The target was a DUF4156 domain-containing protein from Alphaproteobacteria. Its site was largely helical, with aromatic and aliphatic side chains bordered by charged ones, and the design set against it was a three-helix minibinder of 77 residues.

Target sequence: MSKPPMRPLRSLARAALVVLALSLGGCSRDYFFEGNEYSNPMTVNRIKDLYRARDTCLAKNAVASDTSNSDVASIARAVALSCGAETDRLITATNVDRDPKVTLAIRNDTDQRATLYVMRAQR

Starting binder: NSMKLISELLKMAKNQAQNAPHLDNAEEFIEFVMEVVEERIEEVEDDEEELEFLEISYPILLALRDIVREKKARAAQ

The two are predicted to dock like this:
């Protein structure tokens, strides 16, 4: 197999291949995530279960919420807070490297999903 | 907005496909991530960047699942 030279060509096909290789090419940087935590089957099964538990909590609290006197955003914030323990467990299991961006992403995701479940429950 | 969370799940799915000792668990986790992505594709409103990310992520997950399935097939021989 002839190996193409690594030239800085900006053709659309070569740009797509470079982007794909970079998205899959964690071979130079993925060793930080090979710390056995991500390959541990108990860790990934726990993350799956905790994700589902958080979403179940949000859906249940969204249905139970009193919608008569509050806007969706206020109700959703209360629902997310009611499921804080589940969210914290999910954060702890997912954020093995203690990256604050991962913590923030999971909290933002929780707020967005709480809003979704509240909107669904209101009709 | 979901891109960072999905990115972390994709990293885990990739690691499972490459390194997991328990191939049934690896396939199950990859399928879980596929379900999350499928659900969010239906939920995204007015965020073309997020939708594009999700639509790109799904074929990657299919490829990772195929890798695990091939490893399972070889292990069953």
């Amino acid at each position: 197999m002839s190996k193409p030279p690594m030239r800085p060509l900006r053709s659309l096909a070569r740009a797509a291949l470079v982007v794909l290789a970079l998205s899959l090419g964690g071979c130079s940087r993925d060793y930080f995530f090979e710390g056995n935590e991500y390959s541990n089957p108990m860790t990934v099964n726990r993350i799956k279960d905790l994700y589902r538990a958080r979403d179940t909590c949000l859906a249940k609290n969204a249905v139970a919420s009193d919608t008569s006197n509050s806007d969706v955003a206020s109700i959703a914030r209360a629902v997310a807070l009611s499921c804080g323990a589940e969210t914290d467990r999910l954060i702890t299991a997912t954020n093995v490297d203690r990256d604050p961006k991962v913590t923030l992403a999971i909290r933002n995701d929780t707020d967005q999903r709480a809003t979704l479940y509240v909107m669904r429950a209101q009709r | 907005n979901s891109m960072k969370l999905i990115s972390e799940l994709l990293k885990m799915a990739k690691n499972q496909a490459q390194n997991a000792p328990h191939l049934d668990n690896a396939e199950e986790f990859i399928e879980f991530v596929m379900e999350v992505v499928e659900e969010r594709i239906e939920e995204v409103e007015d965020d073309e960047e997020e939708l594009e990310f999700l639509e790109i992520s799904y074929p990657i997950l299919l490829a990772l699942r195929d890798i695990v399935r091939e490893k399972k097939a070889r292990a069953a021989q």

Nothing was measured in a lab, so every structure and effect here is a computed prediction. A script chose the substitutions, and each step was compared with the parent, meaning the best design up to that point.

Step 1 was E28K/F32A, in binder helix 2. Glu28 had formed a salt bridge with target Lys48, and Phe32 had rested against Lys48 and Tyr51. What the pair did to predicted binding was weaken it greatly, and no reliable pose emerged. Facing lysine with lysine and removing an aromatic ring could each have contributed.

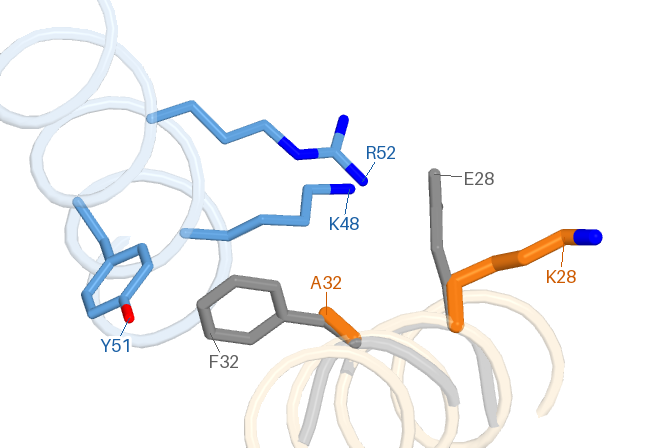
E28K/F32A laid onto the parent's pose near target Lys48, Tyr51 and Arg52, with old side chains gray, new ones orange and target residues blue. Dashes in these pictures mark polar contacts in a single prediction; only those that persist from model to model count as bonds in the text.

Step 2 was V36L/E43F. Binder Val36 had touched target Tyr51, while Glu43 had paired with target Arg113 and Arg120 and leaned on Leu116. The prediction marked this pair as affinity-reducing, and the binder's placement became uncertain. Phenylalanine cannot make those salt bridges, and the larger leucine may also have crowded Tyr51.

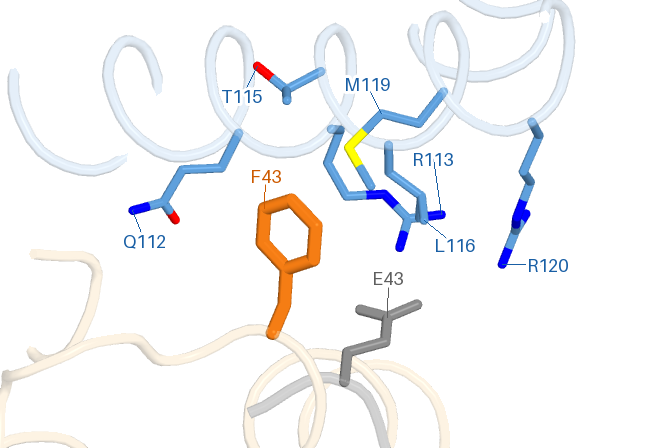
E43F with target Arg113, Leu116 and Arg120.

Step 3, A73E, changed a helix 3 alanine that had no lasting target contact. With A73E, predicted affinity stayed about where it was, and the parent was retained. The glutamate found no steady partner either, probably the reason it mattered so little.

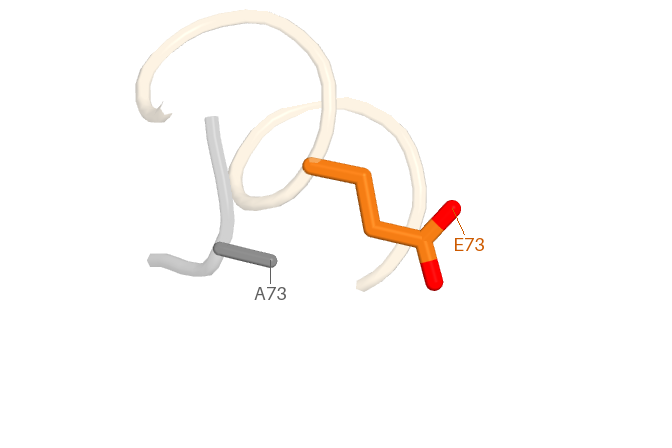
A73E, with no target residue near enough to draw.

Step 4 was L5P/E35K. Leu5, in binder helix 1, had nestled against target Tyr51, Ile106 and Asp109, and Glu35 had paired with target Arg52. Where these substitutions were made, modelled affinity fell steeply, leaving no dependable pose. Proline may have disrupted the helix, and lysine may have repelled the arginine.

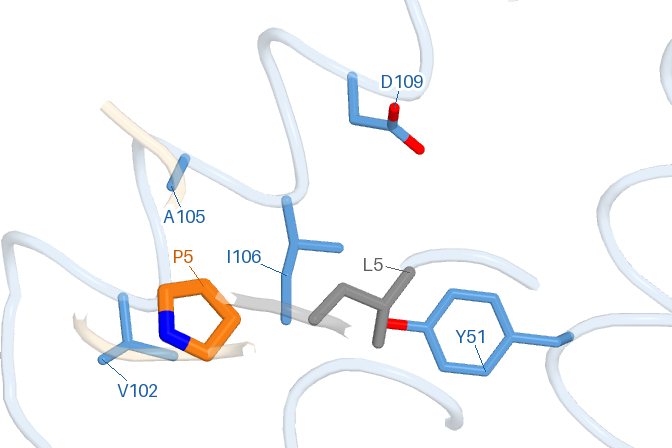
L5P among target Tyr51, Ile106 and Asp109.

Step 5, L5E/K14I, replaced the same leucine along with binder Lys14, which had only grazed target Leu24, Gly25 and Gly26. This variant was predicted to be a weaker binder than the parent. Glu5 kept the leucine's neighbours and hydrogen-bonded to Tyr51, but sat close to the negative Asp109. Ile14 met target Phe32 and Phe33. Elsewhere, binder Lys11 and Pro21 gained contacts, while Glu43 lost target Leu116 and Arg120. Repulsion at position 5 may have helped outweigh the new packing.

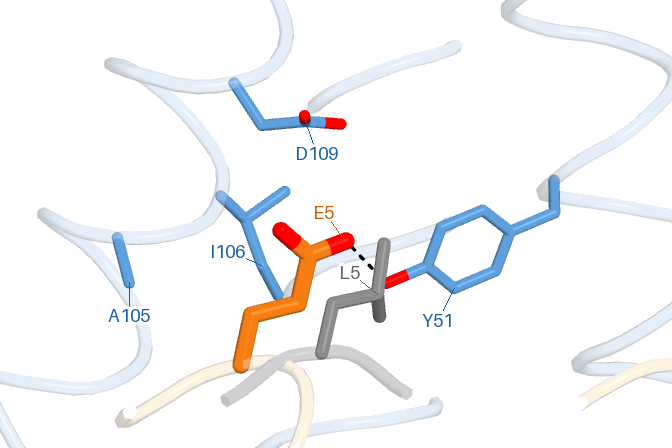
L5E beside target Tyr51, Ala105, Ile106 and Asp109.

Step 6, L5K/E28P, took Leu5 from that same patch and Glu28 from its pairing with target Lys48. The variant was dropped, as it was expected to bind far worse. It could not be placed with confidence, so lost packing, the missing salt bridge and a proline within helix 2 all remained possible causes.

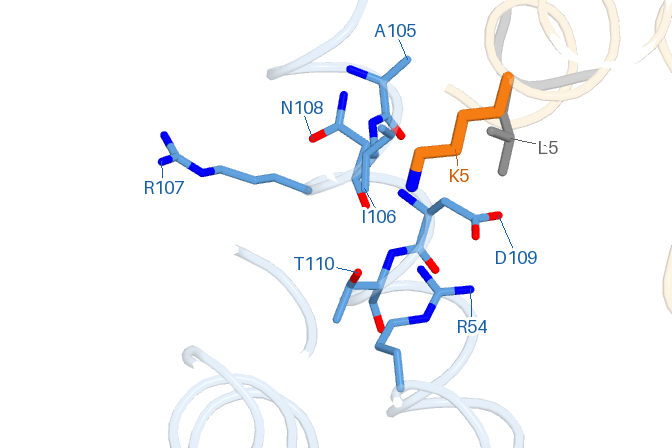
L5K laid onto the parent's pose near target Arg54, Ile106 and Asp109.

Step 7, E39D, shortened a helix 2 glutamate that had bridged to target Arg113 while lying near the like-charged Asp55. Its computed effect was to leave binding about as it was, so the parent stayed. Asp39 made no steady contact, suggesting that an attraction and a repulsion had been lost together.

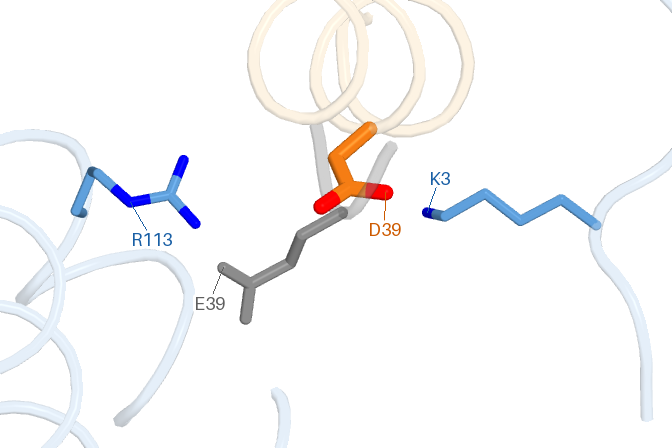
E39D with target Lys3 and Arg113.

Step 8 was N19Y/H22Y. Binder Asn19 had brushed target Ser39, and His22, in the loop after helix 1, had lain against target Pro41. The predicted call was strongly affinity-reducing, with no trustworthy pose. Two bulky rings may have been too much for this turn.

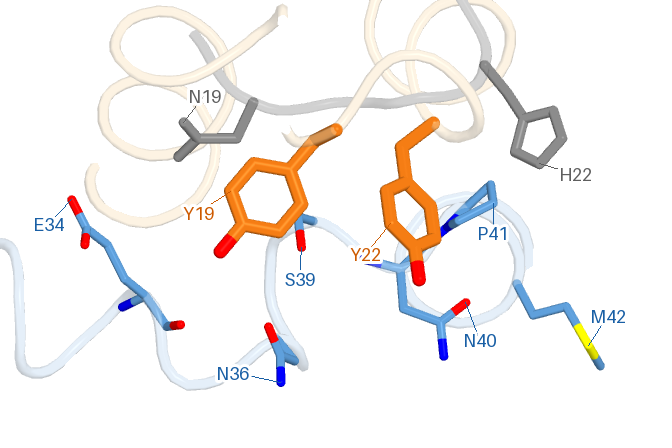
N19Y/H22Y laid onto the parent's pose near target Ser39, Asn40 and Pro41.

Step 9 was K14E/L62K. Binder Lys14 had skimmed target residues 24 to 26, and Leu62, in helix 3, had no steady target contact. With K14E/L62K, predicted affinity rose, and this became the parent. Glu14 only grazed target Ser23 and Lys62 had no lasting partner, so the contacts did not explain the gain.

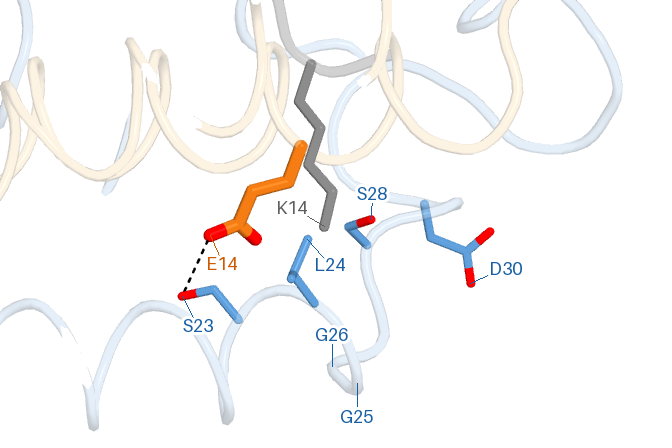
K14E near target Ser23, Leu24, Gly25 and Gly26.

Step 10 was Q18I/H22N. Gln18, in binder helix 1, had lightly touched target Ser23 and Gly26, and His22 had still rested on target Pro41. Where the pair was introduced, modelled affinity climbed sharply, and both substitutions were carried forward. Neither new residue held a steady contact, but binder Pro21 now met Pro41, and Gln16 gained a hydrogen bond to the backbone of target Ser39. The pair may have helped its neighbours settle, though neither substitution was tested alone.

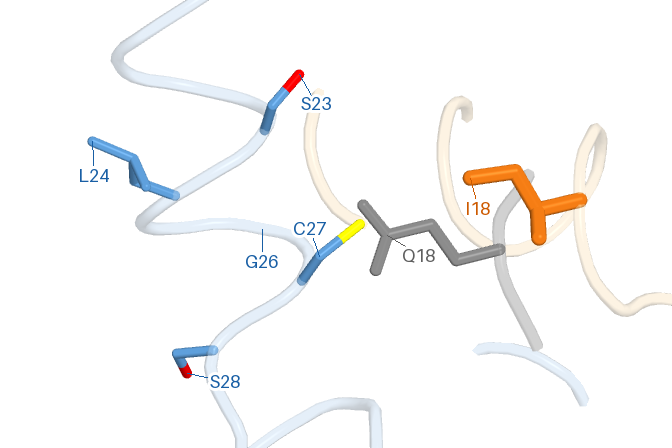
Q18I near target Ser23, Gly26 and Cys27.

Step 11, K4H, replaced a helix 1 lysine that had lain along target Val102 and Ala105. The variant was predicted to be a much weaker binder than the parent. His4 kept only Ala105, binder Ser2 lost its hydrogen bond to target Asp109, and Leu5 came off target Ile106. Lysine's long, flexible chain probably seated this end of the helix better than a short ring could.

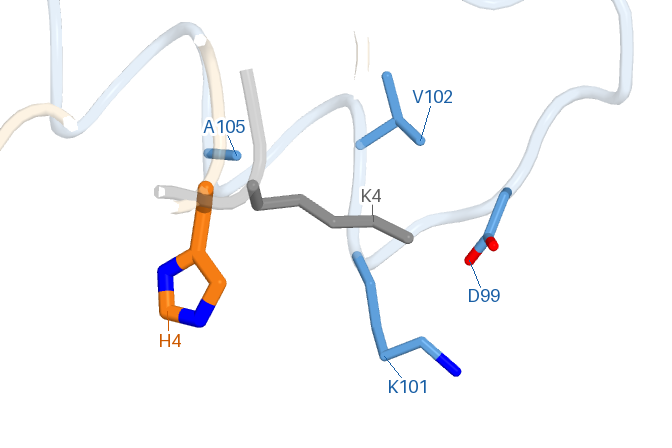
K4H beside target Val102 and Ala105.

Step 12 was N15Y/Q16V. Binder Asn15 had contacted target Tyr38 and Ser39, while Gln16 had hydrogen-bonded to their backbone and touched Val44. This one was discarded, with far worse computed binding. The pose shifted, Tyr15 met target Phe33, Val16 scarcely reached Val44, and binder Ser2, Lys4 and Glu8 lost contacts. Valine's side chain cannot hydrogen-bond, which may have removed an anchor, though the tyrosine's bulk could also have moved the helix.

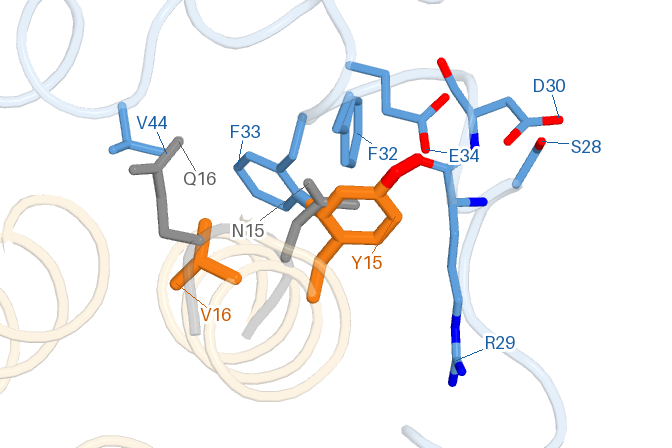
N15Y/Q16V with target Phe32, Phe33 and Val44.

Step 13 was P21D/F32V. Binder Pro21 had sat on target Pro41, and binder Phe32 across target Lys48, Tyr51 and Arg52. What this did to modelled binding was weaken it severely, and no convincing pose remained. Both substitutions took away nonpolar surface, a plausible cause.

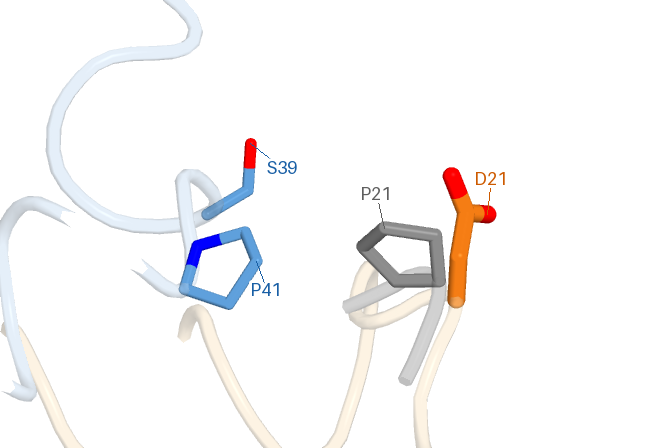
P21D laid onto the parent's pose beside target Ser39 and Pro41.

Step 14 was L5K/E14A. Binder Leu5 had contacted target Ile106 and Asp109, and Glu14 had just reached target Leu22. The pair was predicted to be strongly affinity-reducing, and its pose was unresolved. Every variant lacking Leu5 had fared worse, suggesting a preference for a nonpolar, helix-friendly residue there, although each carried a second substitution.

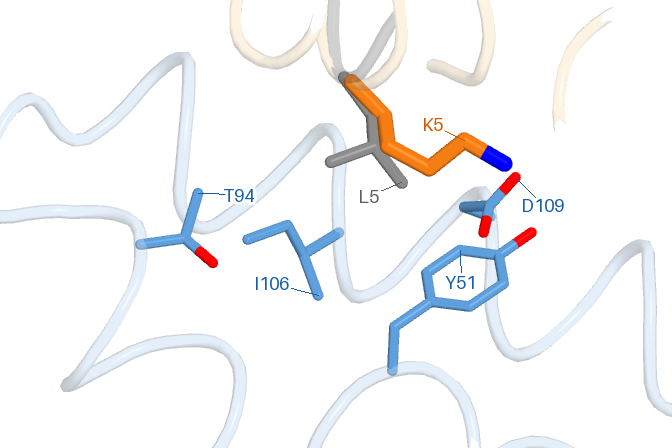
L5K laid onto the parent's pose among target Tyr51, Thr94, Ile106 and Asp109.

Step 15, E8F, replaced a helix 1 glutamate that had hydrogen-bonded to target Tyr38 and touched Val102. With E8F, predicted affinity rose, making this the parent. The pose shifted, and Phe8 lay among target Tyr31, Phe33, Tyr38, Thr94 and Val102. Binder Lys4 traded Val102 for a salt bridge to target Asp30 and a backbone hydrogen bond to Tyr31, and Ser2 gained a backbone hydrogen bond to target Gln112. Filling the aromatic pocket apparently more than repaid the losses, which included binder Leu5 leaving Ile106 and Lys11 leaving Tyr38.

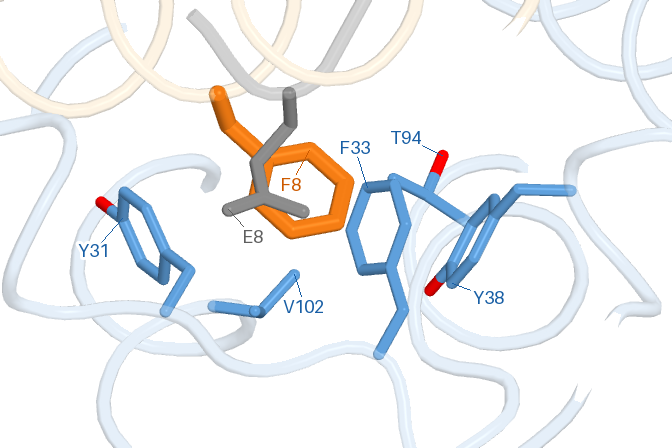
E8F among target Tyr31, Phe33, Tyr38, Thr94 and Val102.

Step 16 was F8Q/K11Y. Phe8 had occupied that pocket, and binder Lys11 had lain against target Tyr31 and Phe33, hydrogen-bonding to the Tyr31 backbone. Where both were replaced, expected affinity dropped a long way. The pose moved, with Gln8 touching Val102 and hydrogen-bonding to Tyr38 and the Thr94 backbone, and Tyr11 resting on Tyr38. Some contacts formed elsewhere, but binder Ser2 lost target Asp109 and Gln112. Neither new residue engaged Tyr31 or Phe33, so a lost grip on that loop was a likely cause.

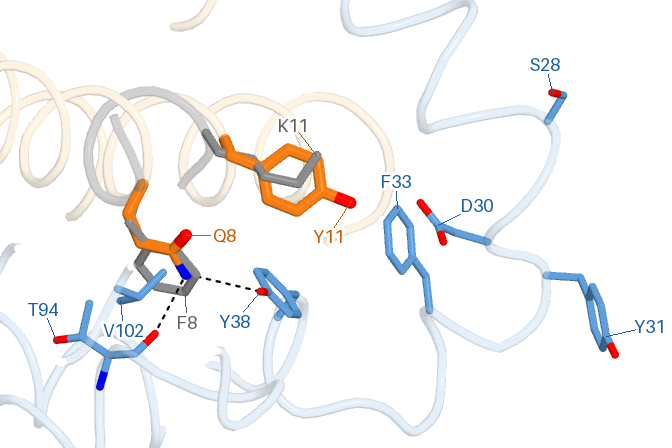
F8Q/K11Y with target Tyr31, Phe33, Tyr38, Thr94 and Val102.

The best design overall came from step 15 and carried E8F/K14E/Q18I/H22N/L62K. It had a confidently modelled interface and was predicted to bind far better than the start.

Final binder: NSMKLISFLLKMAENQAINAPNLDNAEEFIEFVMEVVEERIEEVEDDEEELEFLEISYPILKALRDIVREKKARAAQ

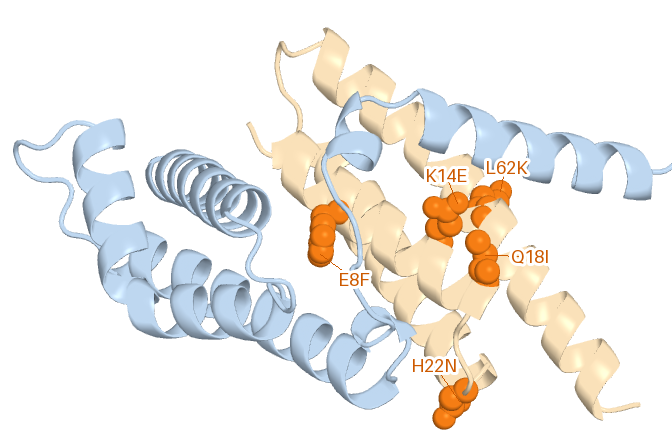
The whole final complex, with the target pale blue, the binder pale orange and side chains that differ from the start as orange spheres.

On binder helix 1, the predictions favored an aromatic ring at position 8, in the pocket lined by target Tyr31, Phe33 and Tyr38, and lysine over histidine at position 4. Single substitutions supported both. Paired ones pointed less firmly to keeping a nonpolar Leu5, a long Lys11 against the target's aromatic loop, and the amides of Asn15 and Gln16 for hydrogen bonds to target Tyr38 and Ser39. Ile18 with Asn22 was favored as a pair, as was Glu14 with Lys62, without a clear direct contact to account for either gain.

In the loop and helix 2, the favored designs kept binder Pro21, held nonpolar Phe32 and Val36 over target Tyr51, and placed glutamates at 28, 35 and 43 along a surface bearing target Lys48, Arg52, Arg113 and Arg120. The predictions argued against prolines within the helices, charges at position 5, lysines facing that basic surface, a smaller residue at 32, and tyrosines together at 19 and 22.